The target is a DUF5615 domain-containing protein from Halococcus: MAYRILCDENVDPHTVQYLEREGHEAIHVGQALALGVDDHEVAAYAHENEMVILTNDTDFLDPSLHPDRTVLFYTNNRIPAYELAALVAELTEYYPSQNDLPDELYLAEKNG

The starting binder is a 112-residue nanobody: EVQLVESGGGLVQAGGSLRLSCVASGIPIRLFRMAWYRQPPGNERDWVATIAGDDTDYADSVKGRFTVSRDNAKNTLYLQMNSLEPEDTATYYCWDRVHDIWGQGTLVTVSS

The predicted pose of the binder on its target:
């Protein structure tokens, strides 16, 4: 039921703790690697550690960068961390296992 | 399982407008990359418009005349078609790119 999630550089770091409260494993790229690392290095880390990527960066939607890991993409840069984590948590209603996730999903607010 | 049903097609005079609907069942389409395609009589399917998250994109032939949108509460994708031309005559299909699922299509005929 739990996902393993790598939160990209621009994700509010508080999102990690909210994701963990929802039962996911989560780490921010600033903790796992460093801020400002190359997108290819982020994708490689996610691949090696079997993590989905949570990001607002369209570069991760390129299959050549992340061909076999799910990208959870959001566009609202002002979304509160707890709300972003809640959108991720909702996915388990439709995709109970991380292996069920398609290659990309868009996290849009239900009422936005 | 995702199912898509298009509606709203019909006969319209050149210069007129139509709004197509694509009602989805199953998983909320706000999560997906969705597209409109059209198949003119005797021709192959051509891409018309895409919506993913908050991003939209259009074929050059329809820019400024067509608008794709989504109503998350109704789980429905729309294509607003304005300033219709006889060349817009086609069967219009919605497509869930994430699961590779097509609707059955709705016919639009634009008469001069």
């Amino acid at each position: 039921m739990a996902y393993r999630i790598l939160c990209d550089e621009n994700v509010d770091p508080h999102t990690v703790q909210y994701l963990e409260r929802e039962g996911h494993e989560a780490i921010h790229v600033g903790q796992a690697l460093a801020l400002g690392v190359d997108d290819h290095e982020v994708a490689a880390y996610a691949h090696e550690n079997e993590m989905v990527i949570l990001t607002n960066d369209t570069d991760f939607l390129d299959p050549s960068l992340h061909p076999d890991r799910t990208v959870l993409f959001y566009t609202n840069n002002r979304i509160p961390a707890y709300e972003l984590a809640a959108l991720v948590a909702e996915l388990t209603e439709y995709y109970p296992s991380q292996n069920d996730l398609p290659d990309e999903l868009y996290l849009a607010e239900k009422n936005g | 399982e995702v199912q898509l049903v298009e509606s709203g097609g019909g006969l319209v005079q050149a210069g007129g407008s139509l709004r197509l609907s694509c009602v989805a069942s199953g998983i909320p389409i706000r999560l997906f990359r969705m597209a409109w395609y059209r198949q003119p009589p005797g021709n192959e399917r051509d891409w018309v418009a895409t919506i993913a998250g908050d991003d939209t994109d259009y074929a050059d032939s329809v820019k400024g005349r067509f608008t794709v949108s989504r109503d998350n509460a109704k789980n429905t994708l729309y294509l607003q078609m304005n300033s219709l031309e006889p060349e817009d005559t086609a069967t219009y299909y919605c497509w869930d790119r994430v699961h590779d699922i097509w609707g059955q299509g709705t016919l639009v005929t634009v008469s001069s």

The site combines a target helix carrying Glu90, Leu91 and Tyr94, a strand running from Glu104 to Tyr106, and nearby loops. Residues are numbered sequentially along each chain, without an antibody numbering scheme. Every structure and outcome here is predicted, and nothing rests on binding measurements. Each candidate mutates the current lead, meaning the best binder so far.

## Arg33 and Ala52

Binder Arg33 forms a salt bridge with target Glu104 and hydrogen-bonds to target Tyr106, which it and binder Ala52 both rest against. Tighter or looser binding after Arg33→Thr and Ala52→Leu?

Much looser, by prediction, with no reliable pose. Lost charge pairing or crowding at position 52 could be responsible.

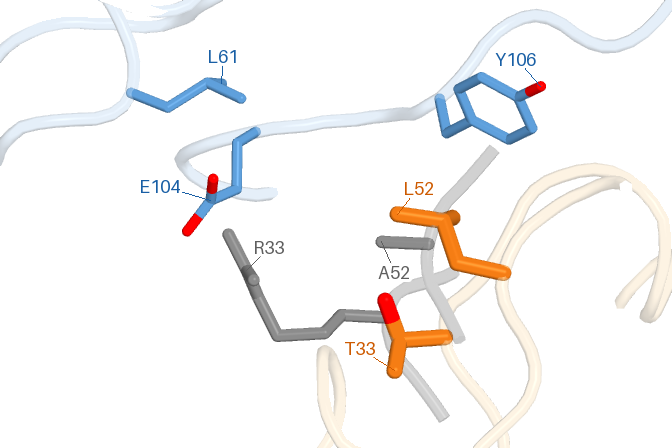
Arg33→Thr and Ala52→Leu near target Glu104 and Tyr106, with old side chains gray, new ones orange and target residues blue. The close-ups each come from a single predicted structure, whose polar contacts are dashed; the text follows the consensus of the predictions, so the two can differ.

## Arg97 and His99

In CDR3, Arg97 pairs with target Glu104 and His99 hydrogen-bonds to target Tyr95. Would binding suffer with Arg97→Leu and His99→Asp?

Yes, predicted binding suffers badly, and the binder's placement becomes uncertain. A more negative loop may sit poorly beside the acidic target residue.

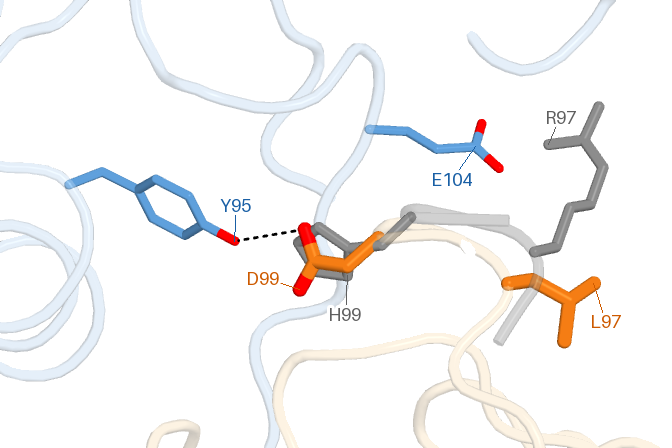
Arg97→Leu and His99→Asp near target Tyr95 and Glu104.

## Leu31 and Arg33

Binder Leu31 touches target Leu91 and shares a backbone hydrogen bond with target Tyr106. What happens with Leu31→Val, plus Arg33→Phe at the salt bridge?

Predicted binding decreases. The pose shifts: Val31 keeps the backbone bond but meets target Leu105 instead of Leu91, while Phe33 only leans on target Tyr106. Valine may be too short to reach the helix, and phenylalanine cannot pair charges.

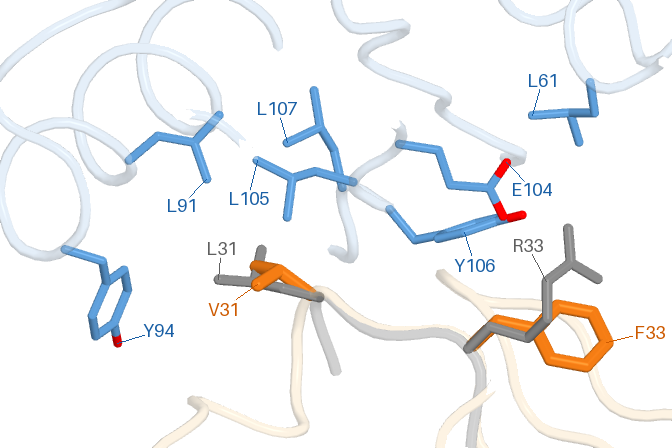
Leu31→Val and Arg33→Phe near target Leu91, Glu104, Leu105 and Tyr106.

## Ile27 and His99

Ile27, in CDR1, lies against target Tyr94 and Tyr95, the latter also bonded to binder His99. Do Ile27→Leu and His99→Asp favour or disfavour binding?

They disfavour it in the model, leaving no dependable pose. Asp99 has now featured in two setbacks, though never alone.

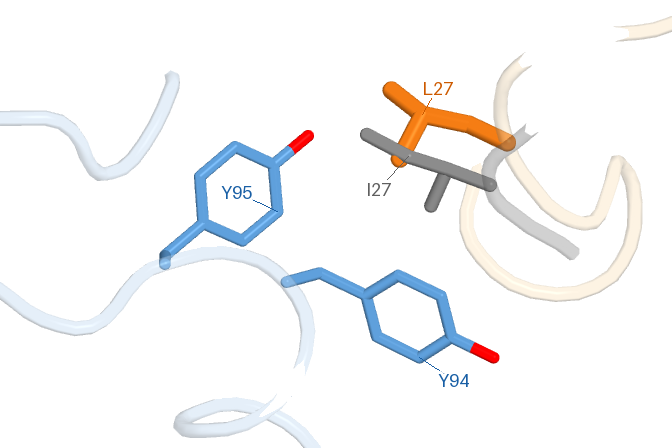
Ile27→Leu near target Tyr94 and Tyr95.

## Pro28 and Gly53

Binder Pro28 rests on target Tyr94, while Gly53 in CDR2 grazes target Tyr106. Are Pro28→Met and Gly53→Asp bad news?

Yes, very bad news for predicted binding, and no clear pose emerges. Proline and glycine both have unusual backbone preferences, so either replacement might reshape a loop.

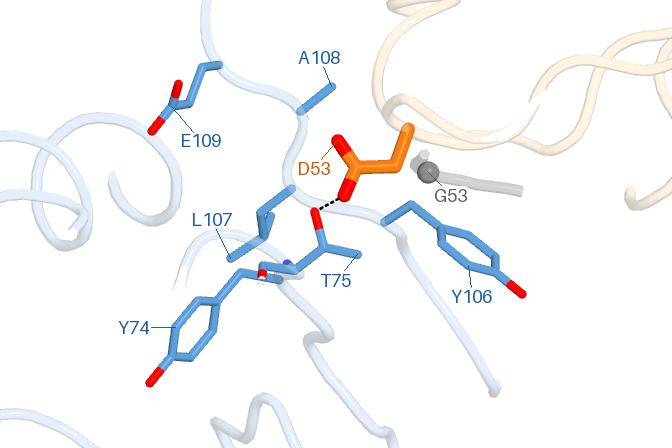
Gly53→Asp near target Thr75, Tyr106 and Glu109.

## Asp54

Asp54, in CDR2, hydrogen-bonds to Thr75 in a target loop. Does Asp54→Gly weaken the interaction?

Yes, the modelled interaction weakens and its geometry becomes uncertain. Glycine offers the target no side chain and may also make the loop floppier.

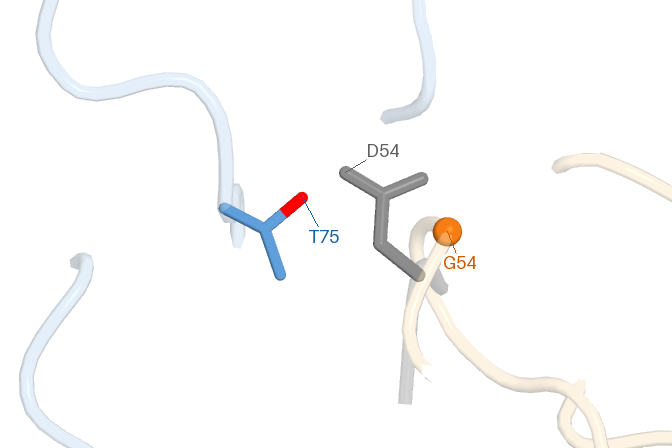
Asp54→Gly beside target Thr75.

## Ile27 and Arg33

Binder Ile27 touches target Tyr94 and Tyr95, and binder Arg33 engages target Glu104 and Tyr106. Tighter or looser after Ile27→Phe and Arg33→Ile?

Looser, the prediction says. Phe27 finds no lasting contact, Ile33 keeps only the packing against target Tyr106, and binder His99 loses its hydrogen bond. Extra hydrophobic surface apparently fails to replace what is lost.

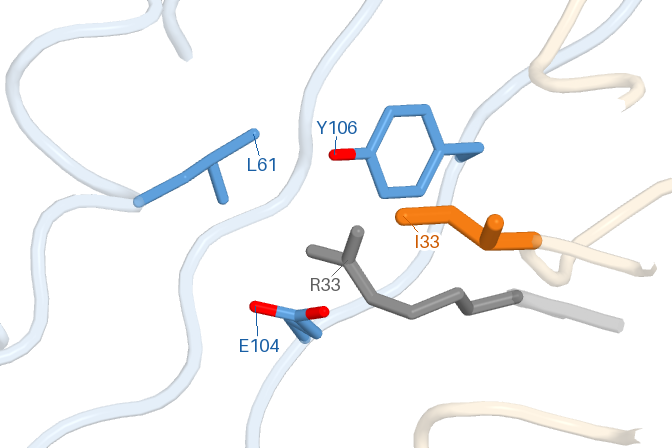
Arg33→Ile near target Leu61, Glu104 and Tyr106.

## Arg30 and Met34

In CDR1, Arg30 forms a salt bridge with target Glu90 and lies against the like-charged target Lys110, while Met34 has no consistent partner. Would binding suffer with Arg30→Tyr and Met34→Phe?

Yes, computed binding falls sharply, without a trustworthy pose. Tyrosine gives up the charge pair, and a bulkier residue 34 could disturb the nanobody's own core.

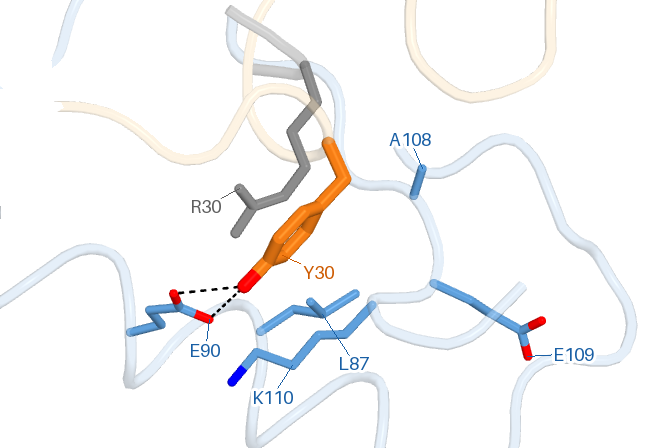
Arg30→Tyr near target Glu90, Ala108 and Lys110.

## Pro28 and Arg97

Binder Pro28 contacts target Tyr94, and binder Arg97 pairs with target Glu104. What happens with Pro28→Arg and Arg97→Glu?

Predicted binding drops steeply, and the binder cannot be placed with confidence. Repulsion between glutamates is one plausible cause, and losing the proline ring is another.

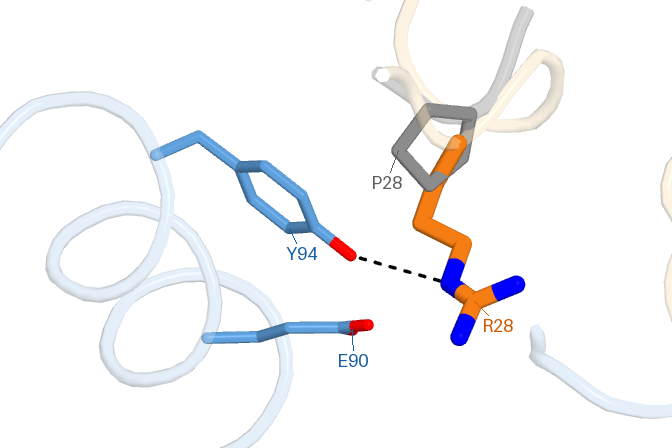
Pro28→Arg near target Glu90 and Tyr94.

## Phe32 and Arg33

These CDR1 neighbours face the target strand, Phe32 touching its Leu105 and Arg33 its Glu104 and Tyr106. Do Phe32→Gly and Arg33→Tyr favour binding?

They strongly disfavour it in the prediction, which settles on no pose. Glycine may leave the loop unsupported just as the salt bridge disappears.

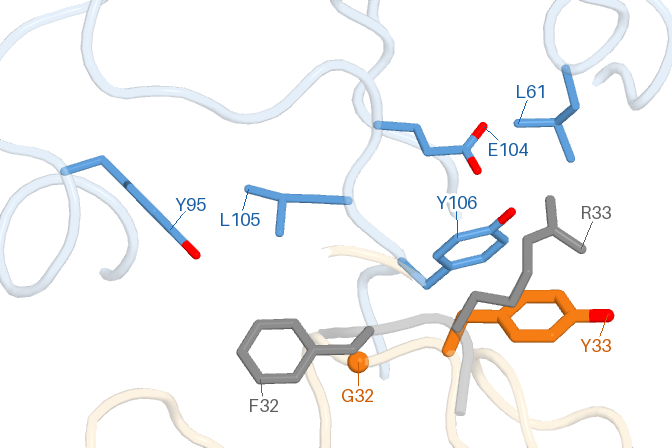
Phe32→Gly and Arg33→Tyr near target Glu104, Leu105 and Tyr106.

## Leu31 and Ala52

Binder Leu31 meets target Leu91, and binder Ala52 meets target Tyr106. Is enlarging both, through Leu31→Phe and Ala52→Ile, bad news?

Yes, predicted binding is weaker. Yet Phe31 additionally reaches target Tyr94, and Ile52 stays on target Tyr106. The contacts do not explain the decline.

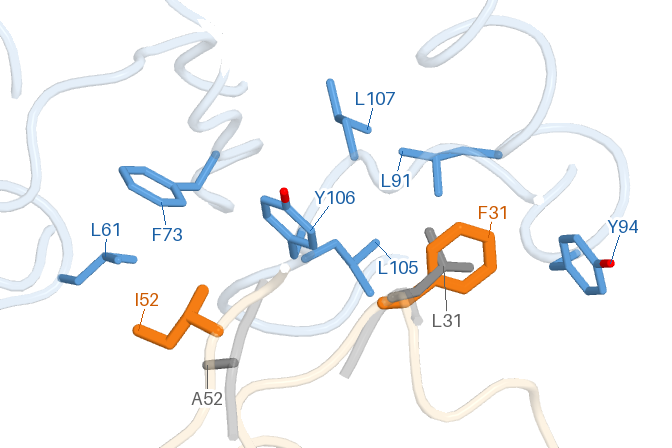
Leu31→Phe and Ala52→Ile near target Leu91, Tyr94 and Tyr106.

## Asp54 and Arg97

Binder Asp54 and Arg97 make polar links to target Thr75 and Glu104, respectively. Do Asp54→Ile and Arg97→Ser weaken the interaction?

No, the predicted interaction is essentially unaffected, so the current lead stays. Ile54 nestles against target Thr75, while Ser97 has no stable contact. Neither polar link seems indispensable, perhaps because the new packing compensates.

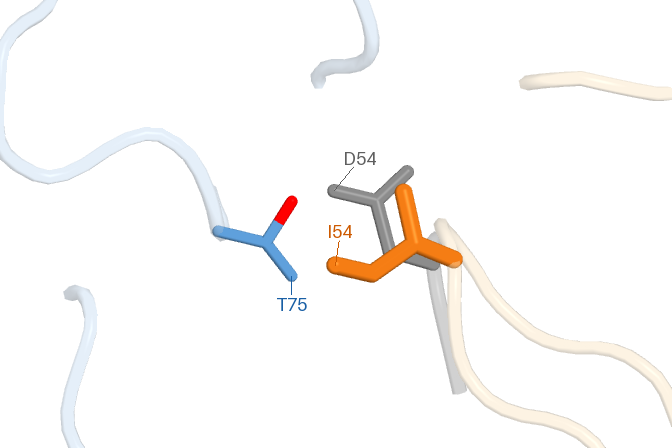
Asp54→Ile beside target Thr75.

## Leu31 and Arg33 revisited

Binder Leu31 reaches Leu91 on the target helix, and binder Arg33 holds Glu104 and Tyr106 on the target strand. Tighter or looser after Leu31→Phe and Arg33→Met?

Neither, really, in the model, and the pair is not kept. In a shifted pose, Phe31 touches target Leu91, Tyr94 and Leu105, while Met33 only lies against target Tyr106. Broader packing may offset the lost polar bonds.

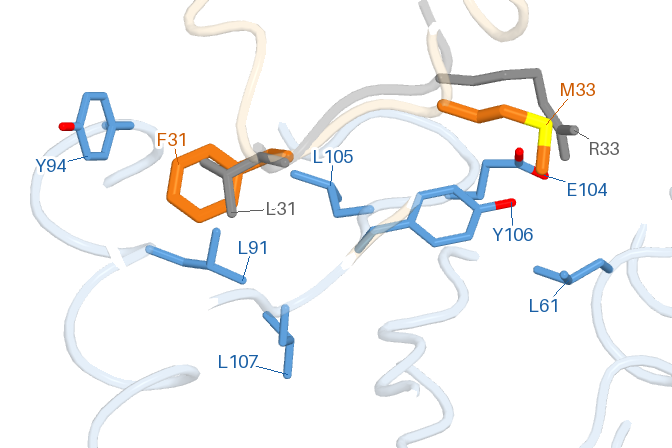
Leu31→Phe and Arg33→Met near target Leu91, Tyr94, Glu104 and Tyr106.

## Arg33 and Asp54

Binder Arg33 bonds to target Glu104 and Tyr106, and binder Asp54 to target Thr75. Would binding suffer with Arg33→Leu and Asp54→Asn?

Yes, it is predicted to suffer. Leu33 retains only packing against target Tyr106, Asn54 bonds to target Glu109 instead, and binder His99 releases target Tyr95. The new hydrogen bond probably cannot cover these losses.

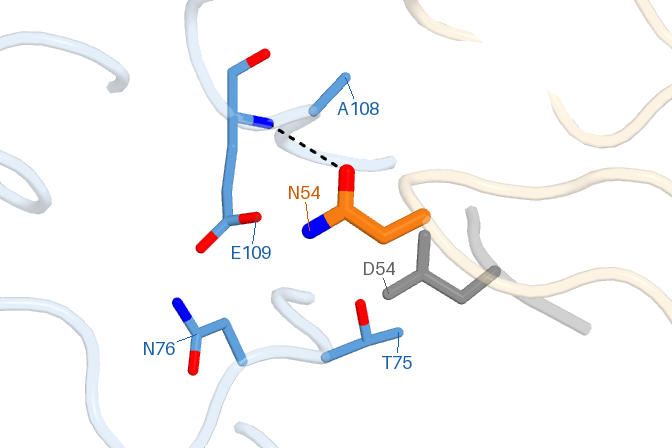
Asp54→Asn near target Thr75 and Glu109.

## Ile29 and Leu31

Binder Ile29 has no regular target contact, whereas Leu31 touches target Leu91. What happens with Ile29→Leu and Leu31→Phe?

Predicted binding increases, and this candidate becomes the current lead. Phe31 keeps the backbone bond and spreads across target Glu90, Leu91 and Tyr94. The binder's framework joins in, with Asn72 bonding to the backbone of target Glu109 and touching target Lys110.

The broad ring plausibly suits the helix surface, and this time binder Arg33 and Ala52 are both intact. Leu29 still lacks a target partner but may help shape the loop, so the credit belongs to the pair.

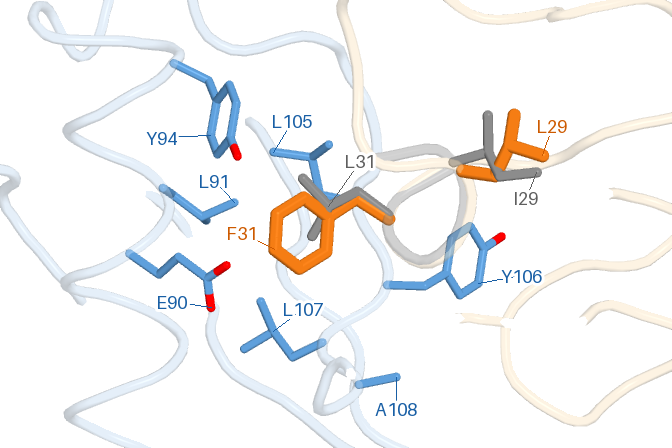
Ile29→Leu and Leu31→Phe near target Glu90, Leu91, Tyr94 and Tyr106.

## Arg97 and Val98

In the current lead, Arg97 pairs with target Asp103 and Val98 rests on target Pro102. Do Arg97→His and Val98→Thr favour or disfavour binding?

They favour it, by prediction, and both are carried forward. His97 makes no persistent contact, while Thr98, shaped much like valine, stays on target Pro102. Elsewhere, binder Ile27 gains contact with target Tyr94 and binder Phe32 loses target Tyr95. These changes do not clearly explain the gain.

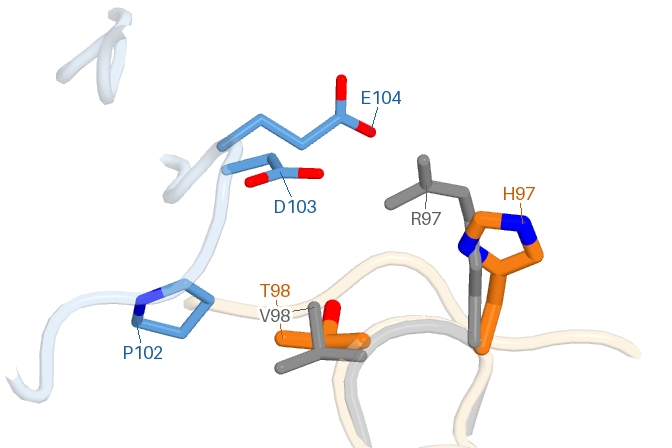
Arg97→His and Val98→Thr near target Pro102, Asp103 and Glu104.

## Gly26 and Phe31

Binder Gly26 skims target Tyr94, and Phe31 now sits against target Glu90, Leu91 and Leu107. Are Gly26→Trp and Phe31→Ile bad news?

Yes, predicted binding is far weaker than the current lead's. Trp26 still hardly reaches the tyrosine. Ile31 keeps the backbone bond but trades the helix for target Leu105 and Tyr106. This echoes valine, suggesting that side chains branched next to the backbone struggle to span this gap.

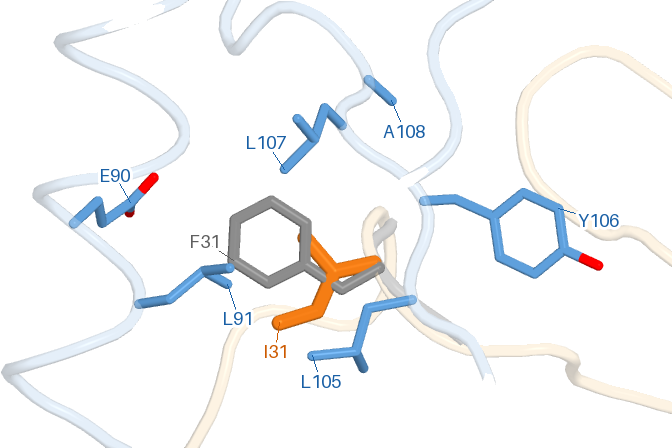
Phe31→Ile near target Glu90, Leu91, Leu105 and Tyr106.

## Ile27 and Ala52

Binder Ile27 leans on target Tyr94, and binder Ala52 on target Tyr106. Do Ile27→Val and Ala52→Trp weaken the interaction?

Yes, the computed interaction weakens. Val27 touches target Tyr94 and Tyr95, and Trp52 remains on target Tyr106, but binder Asn72 loses its hold on target Glu109 and Lys110. Tryptophan's bulk may nudge the framework away.

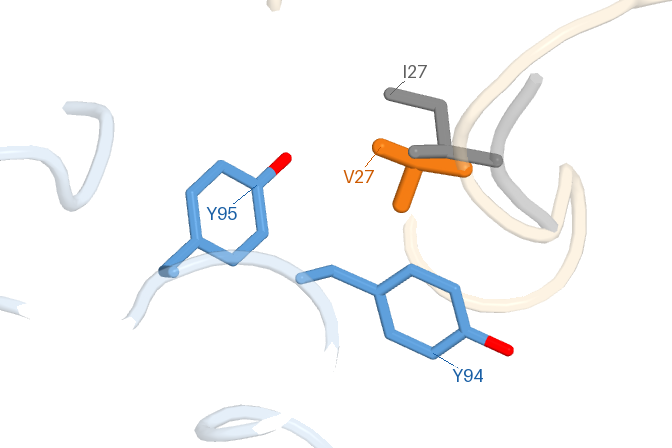
Ile27→Val near target Tyr94 and Tyr95.

## Phe32

Binder Phe32 presses against Leu105 on the target strand. Tighter or looser after Phe32→Leu?

Tighter, the model predicts, making this the current lead. Leu32 only brushes target Tyr95, Leu105 and Tyr106, while neighbouring Phe31 regains target Tyr94. A smaller hydrophobic side chain may let that ring settle while giving the loop support that glycine would not.

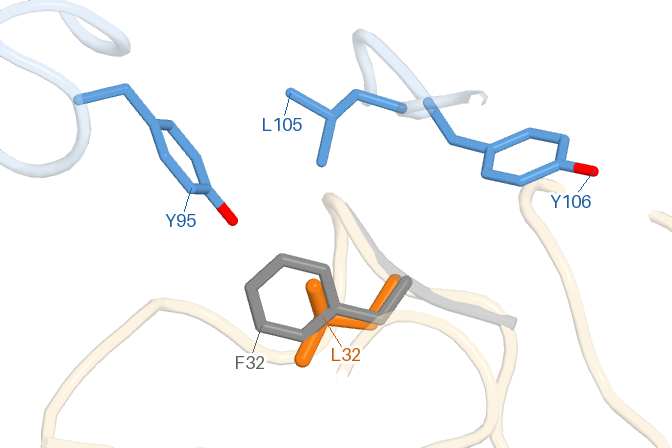
Phe32→Leu near target Tyr95, Leu105 and Tyr106.

## What the target wants

The best design overall is: EVQLVESGGGLVQAGGSLRLSCVASGIPLRFLRMAWYRQPPGNERDWVATIAGDDTDYADSVKGRFTVSRDNAKNTLYLQMNSLEPEDTATYYCWDHTHDIWGQGTLVTVSS

It carries Ile29→Leu, Leu31→Phe, Phe32→Leu, Arg97→His and Val98→Thr. Its interface is confidently modelled, and its predicted binding is far better than the starting binder's.

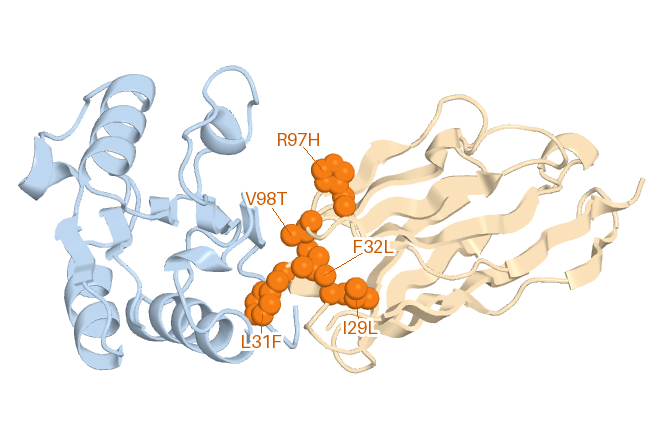
The final complex, with the target pale blue, the binder pale orange and side chains that differ from the start as orange spheres.

The predictions favour an interface built around CDR1. An aromatic ring at binder position 31 covers the target helix while its backbone bonds to target Tyr106, although the benefit depends on the accompanying residues. Nonpolar Ile27 and Pro28 meet target Tyr94, and positively charged Arg30 and Arg33 pair with target Glu90 and Glu104. At binder position 32, leucine beats phenylalanine, the only gain traced to a single mutation.

Around that core, the predictions favour a binder with small Ala52 against target Tyr106, compact Thr98 against target Pro102, and a side chain at 54 that reaches target Thr75. Binder Asn72 and His99 add hydrogen bonds, while position 97 needs no salt bridge.

They argue against glycine at binder position 54. More tentatively, since these mutations come in pairs, they also discourage valine or isoleucine at 31, glycine at 32, bulk at 52, acidic residues at 53, 97 or 99, and giving up Pro28 or either CDR1 arginine.